Student: The target is CutA, a divalent-cation tolerance protein from Vibrio, and the binder is a nanobody.

Target sequence: MTETPFCMVLTTINSQEGCQAIVSRLLSAQLVACIQTLPISSHYRWEGEICTDQEILLLMKTQSRHYQAVESAIREVHSYEIPQIIQIPVMDGFQAYLHWVETVTLHPEERG

Starting binder: QVQLQESGGGLVQPGGSLRLSCAASGRTFSILADSWFRQAPGKEREFVATARRSSGRTFYADSVQGRFTVSRDNAKNTVYLQMNSLKPEDTAVYYCAIVLSRNPFSSEWYWGQGTQVTVSS

Here is the predicted structure of the unmutated complex.
Amino acid sequence: MTETPFCMVLTTINSQEGCQAIVSRLLSAQLVACIQTLPISSHYRWEGEICTDQEILLLMKTQSRHYQAVESAIREVHSYEIPQIIQIPVMDGFQAYLHWVETVTLHPEERG
Amino acid sequence: QVQLQESGGGLVQPGGSLRLSCAASGRTFSILADSWFRQAPGKEREFVATARRSSGRTFYADSVQGRFTVSRDNAKNTVYLQMNSLKPEDTAVYYCAIVLSRNPFSSEWYWGQGTQVTVSS
């Protein structure tokens, strides 16, 4: 349950092509204002082993009310079976930037 | 090991149509999606279309939405890309790809060799 109007959404993926599919899907649908990408190394356990993957972290900024639509859109194109998709509430920020985020993402009435 | 072979490319006039085929052979595992990408000269490879196998849902890049359709013939293990209303901007090498899952937190991509599509008068 979020009490803030803005959030970040995080996901990770291990290919540039998969990253492009996610970026295209989300920006085309106006579900997010911005997607920043960072190369990362991921370390995790799977089947008794420590796995290491080279991945791309995607940092998305949007309105909190879009989270479920963002999650659904990512799941439709993401290449993993169990991708990381998590929401981080934005407590505060530079108001001109947050206004821009609101302006460039869908308003519920505009979804038709 | 999976091998993918695209076919159906060629030269076509603006406004024309082509259907690309991607035949898969070899050992197939849990395939999650069939995808098409393209690469124009001097540009990075870009997403065109994908179809998820479990749901049948399809997604297209904005630049091809409404003009391109992805479909699959399971009996022939072949994926198609129907391209209508072609424009010079669609000129590229088209690649098919499949996405496999061996670890639910990761994926593998297998790519075809590409087929050239040229849209020109």

Where do they meet?

Tutor: The binder's framework and CDR2 lie against target helices bearing E17, R25 and V77. Its CDR3 reaches the target's strand residues Y44 and W46 and loop residues N14 and S79 through I82. Numbering runs sequentially along each chain, without an antibody scheme. All structures and binding changes here are computed, and none is confirmed by measurement.

Student: In what direction, if any, would the binder substitution S107→N move binding?

Tutor: Downward, by prediction. In CDR3, S107 hydrogen-bonds to the target's N14 and S79 and nestles against Y80. With asparagine, the complex cannot be modelled reliably, perhaps because the longer side chain lacks room.

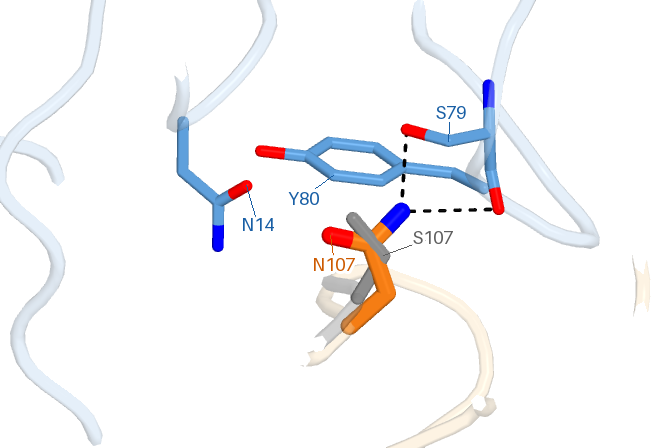
S107→N near the target's N14, S79 and Y80, with the old side chain gray, the new one orange and target residues blue. Dashes in these pictures mark polar contacts in a single prediction; the text goes by what most predictions agree on, which may be fewer bonds.

Student: What does R57→S do to binding?

Tutor: It strengthens predicted binding, and this candidate becomes the running best. In CDR2, R57 only grazes the target's E76, and serine finds no lasting partner. The binder's R45 also loses its salt bridge to the target's E17, so the contacts don't explain the gain.

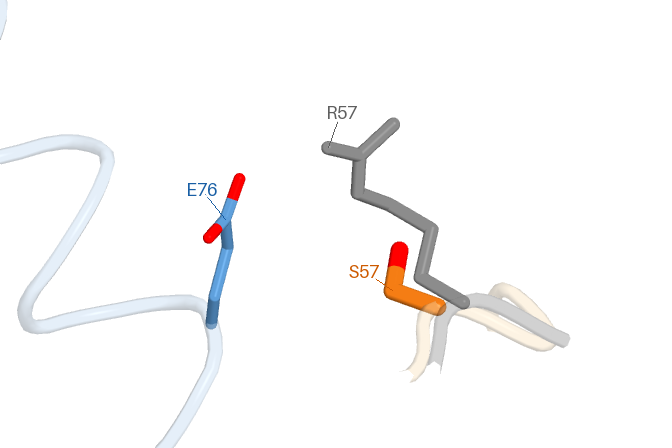
R57→S with the target's E76.

Student: Claim: the candidate with L32→M and L100→Q binds better than the running best. Agree or disagree?

Tutor: Agree, it is predicted to bind better, and both substitutions carry forward. In CDR1, methionine rests against the target's E81 as leucine does, while CDR3 position 100 stays unengaged. The binder's P104 gains contact with E81, but its S101 loses a hydrogen bond there and its R102 loses a salt bridge to the target's D53. Neither substitution can be credited alone.

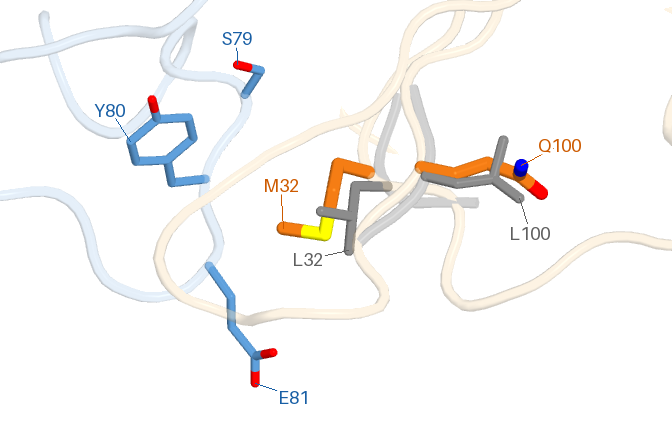
L32→M and L100→Q with the target's S79, Y80 and E81.

Student: True or false: R52→E with S107→K strengthens binding.

Tutor: False; predicted binding gets far weaker, with no dependable pose. In CDR2, R52 hydrogen-bonds to the backbone of the target's R75, E76 and H78, at a helix end. Glutamate cannot donate those bonds, and lysine may crowd position 107. Either could be responsible.

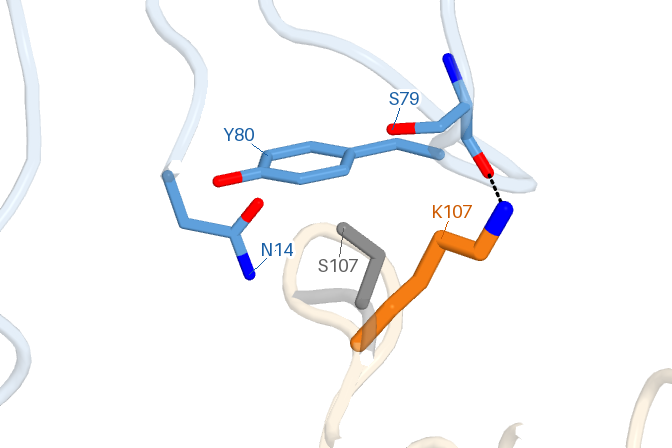
S107→K with the target's N14, S79 and Y80.

Student: Does R102→Q strengthen the binder's hold?

Tutor: No, the computed hold gets weaker. Both side chains merely brush the target's W46 from CDR3. Losing positive charge near an acidic surface might matter, but the direct contacts show no cause.

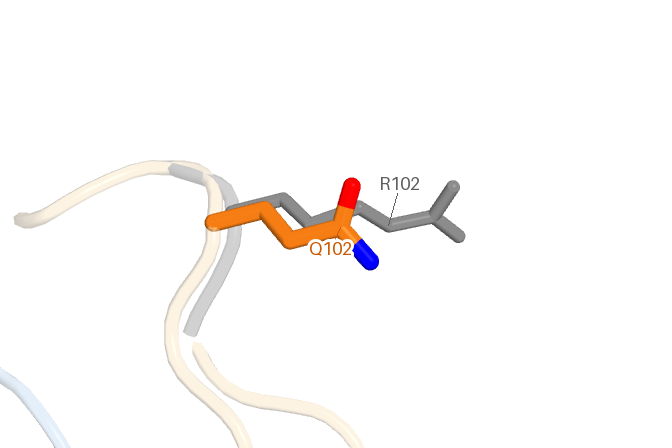
R102→Q, with no target residue close enough to be drawn.

Student: Does the candidate with V99→L and S101→R bind more tightly than the running best?

Tutor: No; it is expected to bind far more weakly. In CDR3, V99 sits against the target's S79, and S101 just reaches E81. Both replacements are larger, and the binder's placement becomes uncertain, which suggests crowding by one or both.

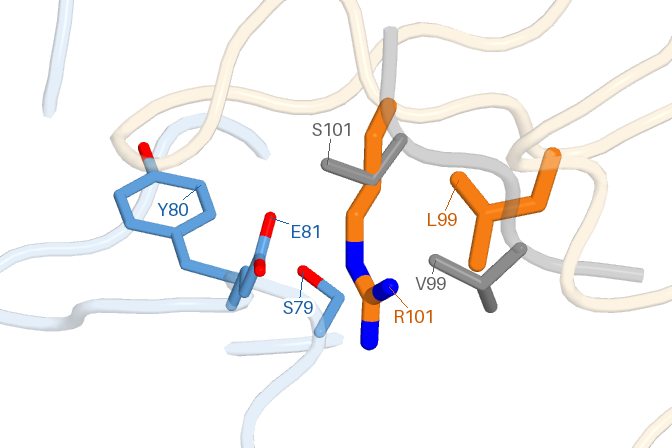
V99→L and S101→R with the target's S79, Y80 and E81.

Student: Which way, if any, would S55→V move binding?

Tutor: Downward in the predictions. Neither residue at this CDR2 position keeps in contact with the target. The binder's T50 gains contact with the target's V77, and its S106 a hydrogen bond to D53, so the interface leaves the decline unexplained.

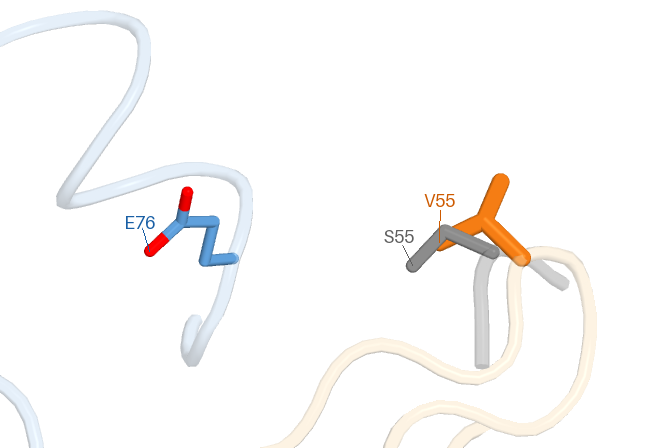
S55→V with the target's E76.

Student: What does P104→S do to binding?

Tutor: It weakens predicted binding. In CDR3, P104 lies against the target's W46, E81 and I82 and pairs its backbone with the latter two. Serine keeps that pairing and adds a hydrogen bond to E81, but loses W46. The binder's R102 regains its salt bridge, while S106 loses its bond to the target's N14. Proline's nonpolar ring and rigidity probably outweigh the new polar contacts.

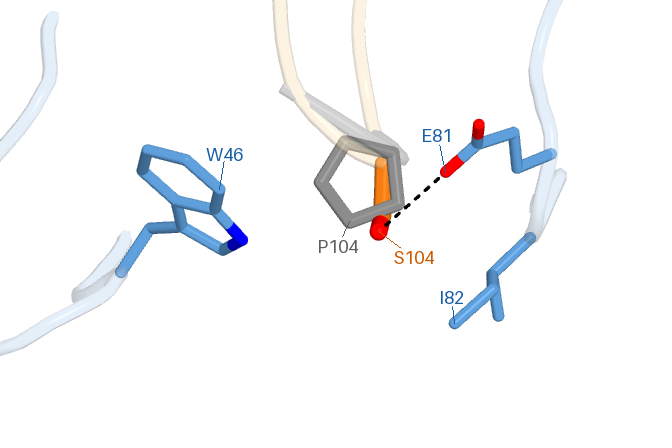
P104→S with the target's W46, E81 and I82.

Student: Claim: N103→R with P104→S makes a better binder. Agree or disagree?

Tutor: Disagree; the prediction is worse. Like asparagine, arginine hydrogen-bonds to the target's Y44 and leans on W46. Serine again gives up W46, and the binder's W109 leaves the target's G18. Since P104→S is unfavorable alone, arginine need not be at fault.

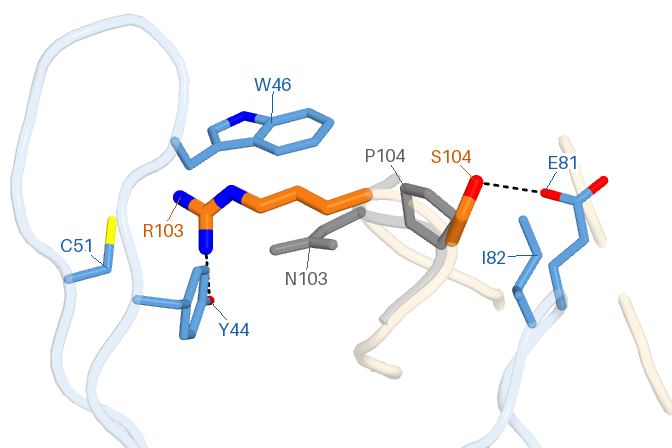
N103→R and P104→S with the target's Y44, W46, C51, E81 and I82.

Student: True or false: P104→Y with F105→L strengthens binding.

Tutor: False; computed binding falls sharply, and no trustworthy pose emerges. The binder's F105 covers the target's Y44, W46 and I82, a patch well suited to an aromatic ring. Leucine offers less surface, while tyrosine replaces the compact proline with bulk. Their effects cannot be separated.

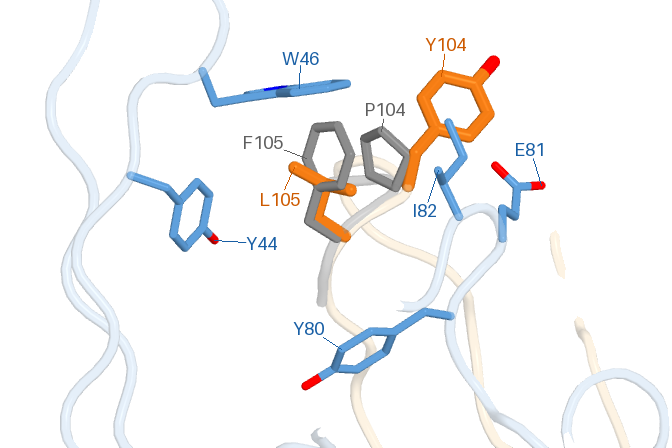
P104→Y and F105→L with the target's Y44, W46, Y80, E81 and I82.

Student: Does S30→N strengthen the hold on the target?

Tutor: Yes, it strengthens the modelled hold and joins the running best. In CDR1, serine has no regular partner, whereas asparagine hydrogen-bonds to the target's E81. Its longer reach and donor amide plausibly explain the gain.

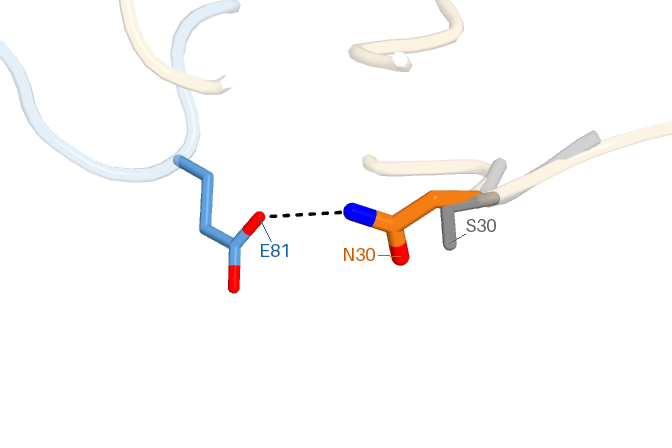
S30→N with the target's E81.

Student: Does the candidate with F59→R and F105→L bind more tightly?

Tutor: No; predicted binding is far weaker, and the pose is unresolved. In CDR2, F59 lies across the target's S24, R25 and V77. Arginine would bring positive charge beside R25, while leucine removes the ring facing the target's Y44 and W46. Both are plausible costs.

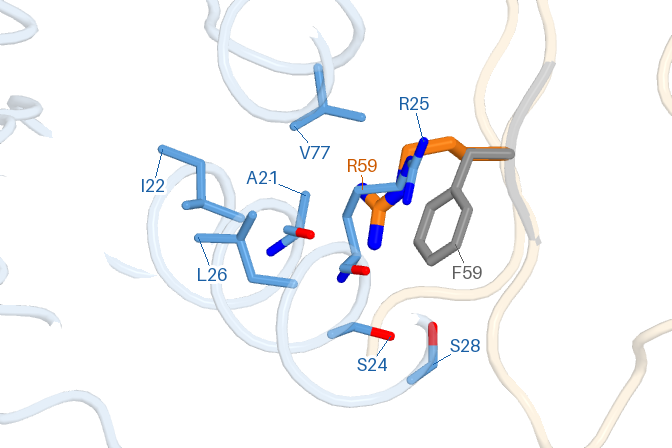
F59→R laid onto the earlier design's pose, near target residues including S24, R25 and V77.

Student: In what direction would S107→G move binding?

Tutor: Downward, as computed. Glycine keeps the backbone hydrogen bond to the target's N14, but loses the hydroxyl's bonds to N14 and S79 and the fit against Y80. The binder's W109 picks up contact with S79, apparently without compensating. Smallness alone seems insufficient here.

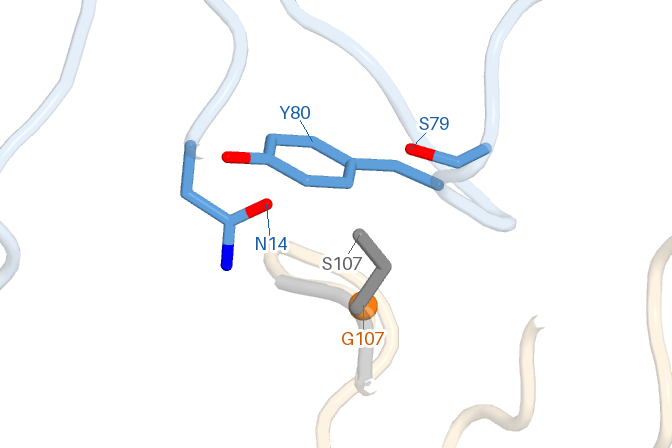
S107→G with the target's N14, S79 and Y80.

Student: What do F59→R and S107→Y do together?

Tutor: They greatly weaken predicted binding and leave no credible pose. Arginine again would face the target's R25, and tyrosine would put a large ring where serine fits between N14 and S79. Repulsion, crowding or both may be involved.

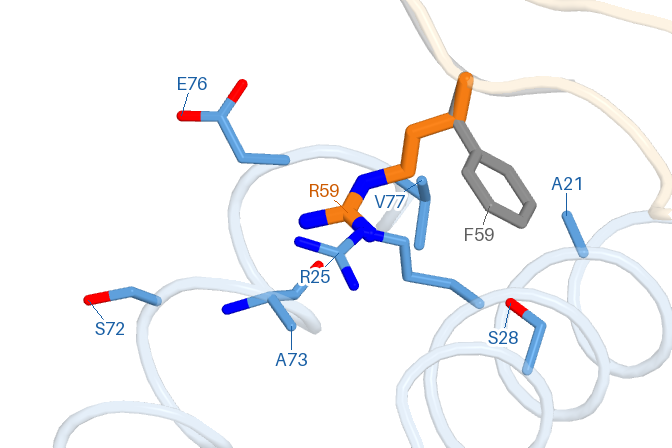
F59→R laid onto the earlier design's pose, near target residues including R25, E76 and V77.

Student: Claim: N30→K with V99→N beats the running best. Agree or disagree?

Tutor: Disagree; it is predicted to bind much worse. Lysine forms a salt bridge with the target's E81, and N99 still touches S79. However, the binder's W109 loses the target's S15, E17 and G18. A polar replacement for valine may unsettle CDR3, though neither substitution is isolated. A new salt bridge guarantees little.

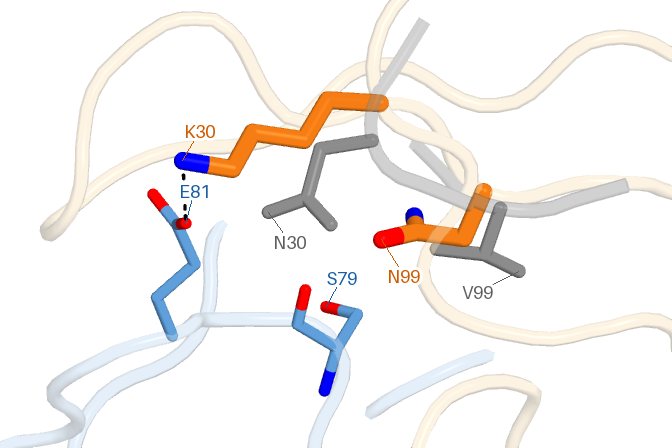
N30→K and V99→N with the target's S79 and E81.

Student: True or false: F59→Y with S107→D strengthens binding.

Tutor: False; expected binding is far weaker. Tyrosine keeps the target's R25 and V77 but loses S24. Aspartate retains the hydrogen bonds to N14 and S79, though it fits less closely against S79. Such modest changes hardly explain the drop; partly burying a negative charge might.

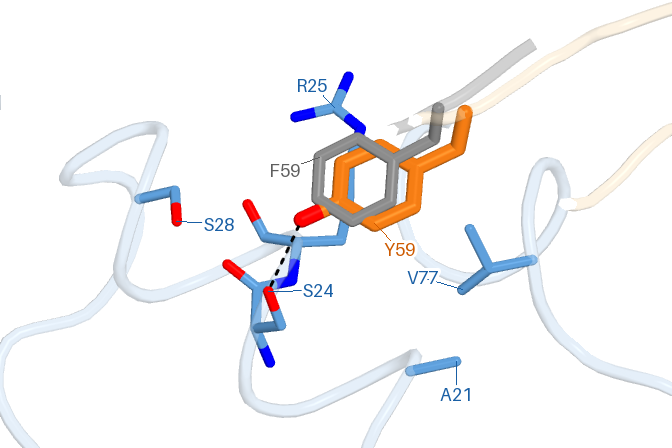
F59→Y with the target's A21, S24, R25, S28 and V77.

Student: Do N30→G and S55→L strengthen the hold?

Tutor: No, the predicted hold gets much weaker. Glycine forfeits the hydrogen bond to the target's E81, and leucine only skims R75. That fits the earlier benefit of N30, but a hydrophobic residue at 55 is also unfavorable in S55→V, so both may contribute.

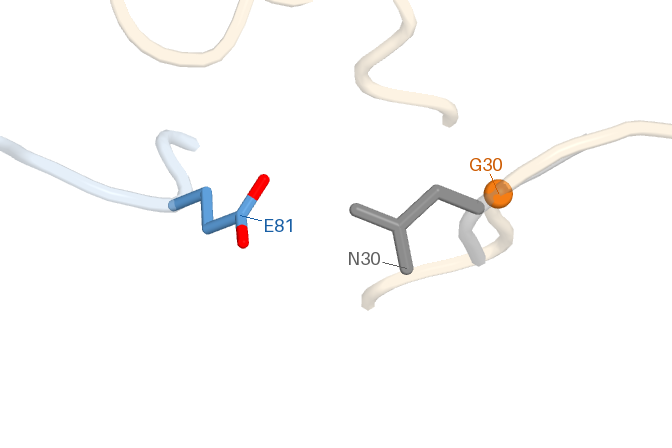
N30→G with the target's E81.

Student: Does the candidate with S106→Y and S107→R bind more tightly?

Tutor: No; it is computed to bind far more weakly, without a reliable pose. Both CDR3 serines hydrogen-bond to the target's N14, and bulky replacements probably cannot fit that close approach.

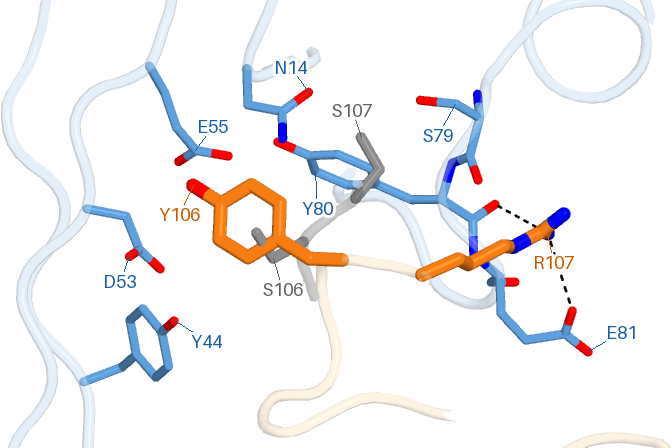
S106→Y and S107→R near target residues including N14, S79 and Y80.

Student: Which way would S57→R with T58→A move binding?

Tutor: Upward, by prediction, and both are kept. In the running best, S57 now hydrogen-bonds to the target's E76; arginine gives that up and sits near the like-charged R25. Position 58 stays out of contact, while the binder's F59 trades the target's S24 for E76. These contacts don't explain the gain. Since removing R57 helps earlier, either context or T58→A may matter.

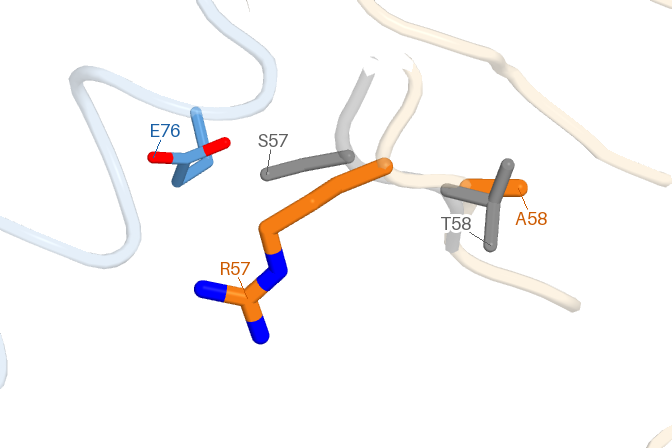
S57→R and T58→A with the target's E76.

Student: Which design is best overall?

Tutor: That last candidate, which has a confidently modelled interface and is predicted to bind far better than the start. It carries S30→N, L32→M, T58→A and L100→Q, with position 57 back to arginine.

Final binder: QVQLQESGGGLVQPGGSLRLSCAASGRTFNIMADSWFRQAPGKEREFVATARRSSGRAFYADSVQGRFTVSRDNAKNTVYLQMNSLKPEDTAVYYCAIVQSRNPFSSEWYWGQGTQVTVSS

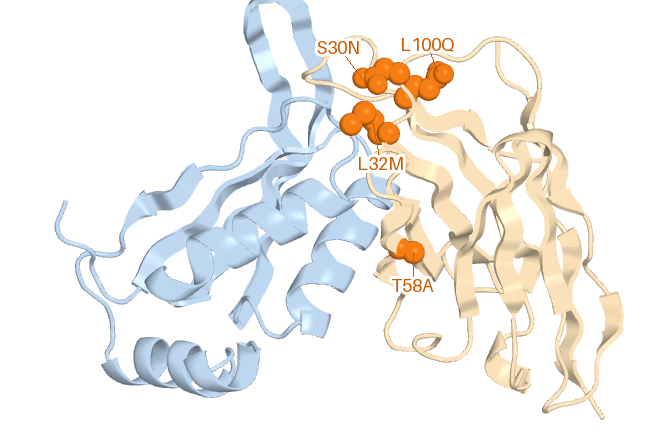
The final complex, with the target pale blue, the binder pale orange and side chains that differ from the start as orange spheres.

Student: What does this target want from a binder?

Tutor: The predictions favor a closely fitted CDR3. At binder position 107, serine's small, neutral hydroxyl suits the target's N14 and S79, and glycine and asparagine both fare worse. At 104, proline suits the target's W46 better than serine does. At 30, asparagine supplies a donor for the target's E81.

They also favor keeping the binder's F105 against Y44, W46 and I82, F59 against R25 and V77, R52 at the helix end, and compact V99, S101 and S106, though that evidence comes from paired substitutions. The binder's F37, F47, W109 and W111 cover the helix region around the target's E17 and A21, but are never varied.

They disfavor bulk or charge at binder position 107, arginine at 59, hydrophobic residues at 55 and glutamine in place of R102. Above all, they favor preserving the existing fit over adding a hydrogen bond or salt bridge at its expense.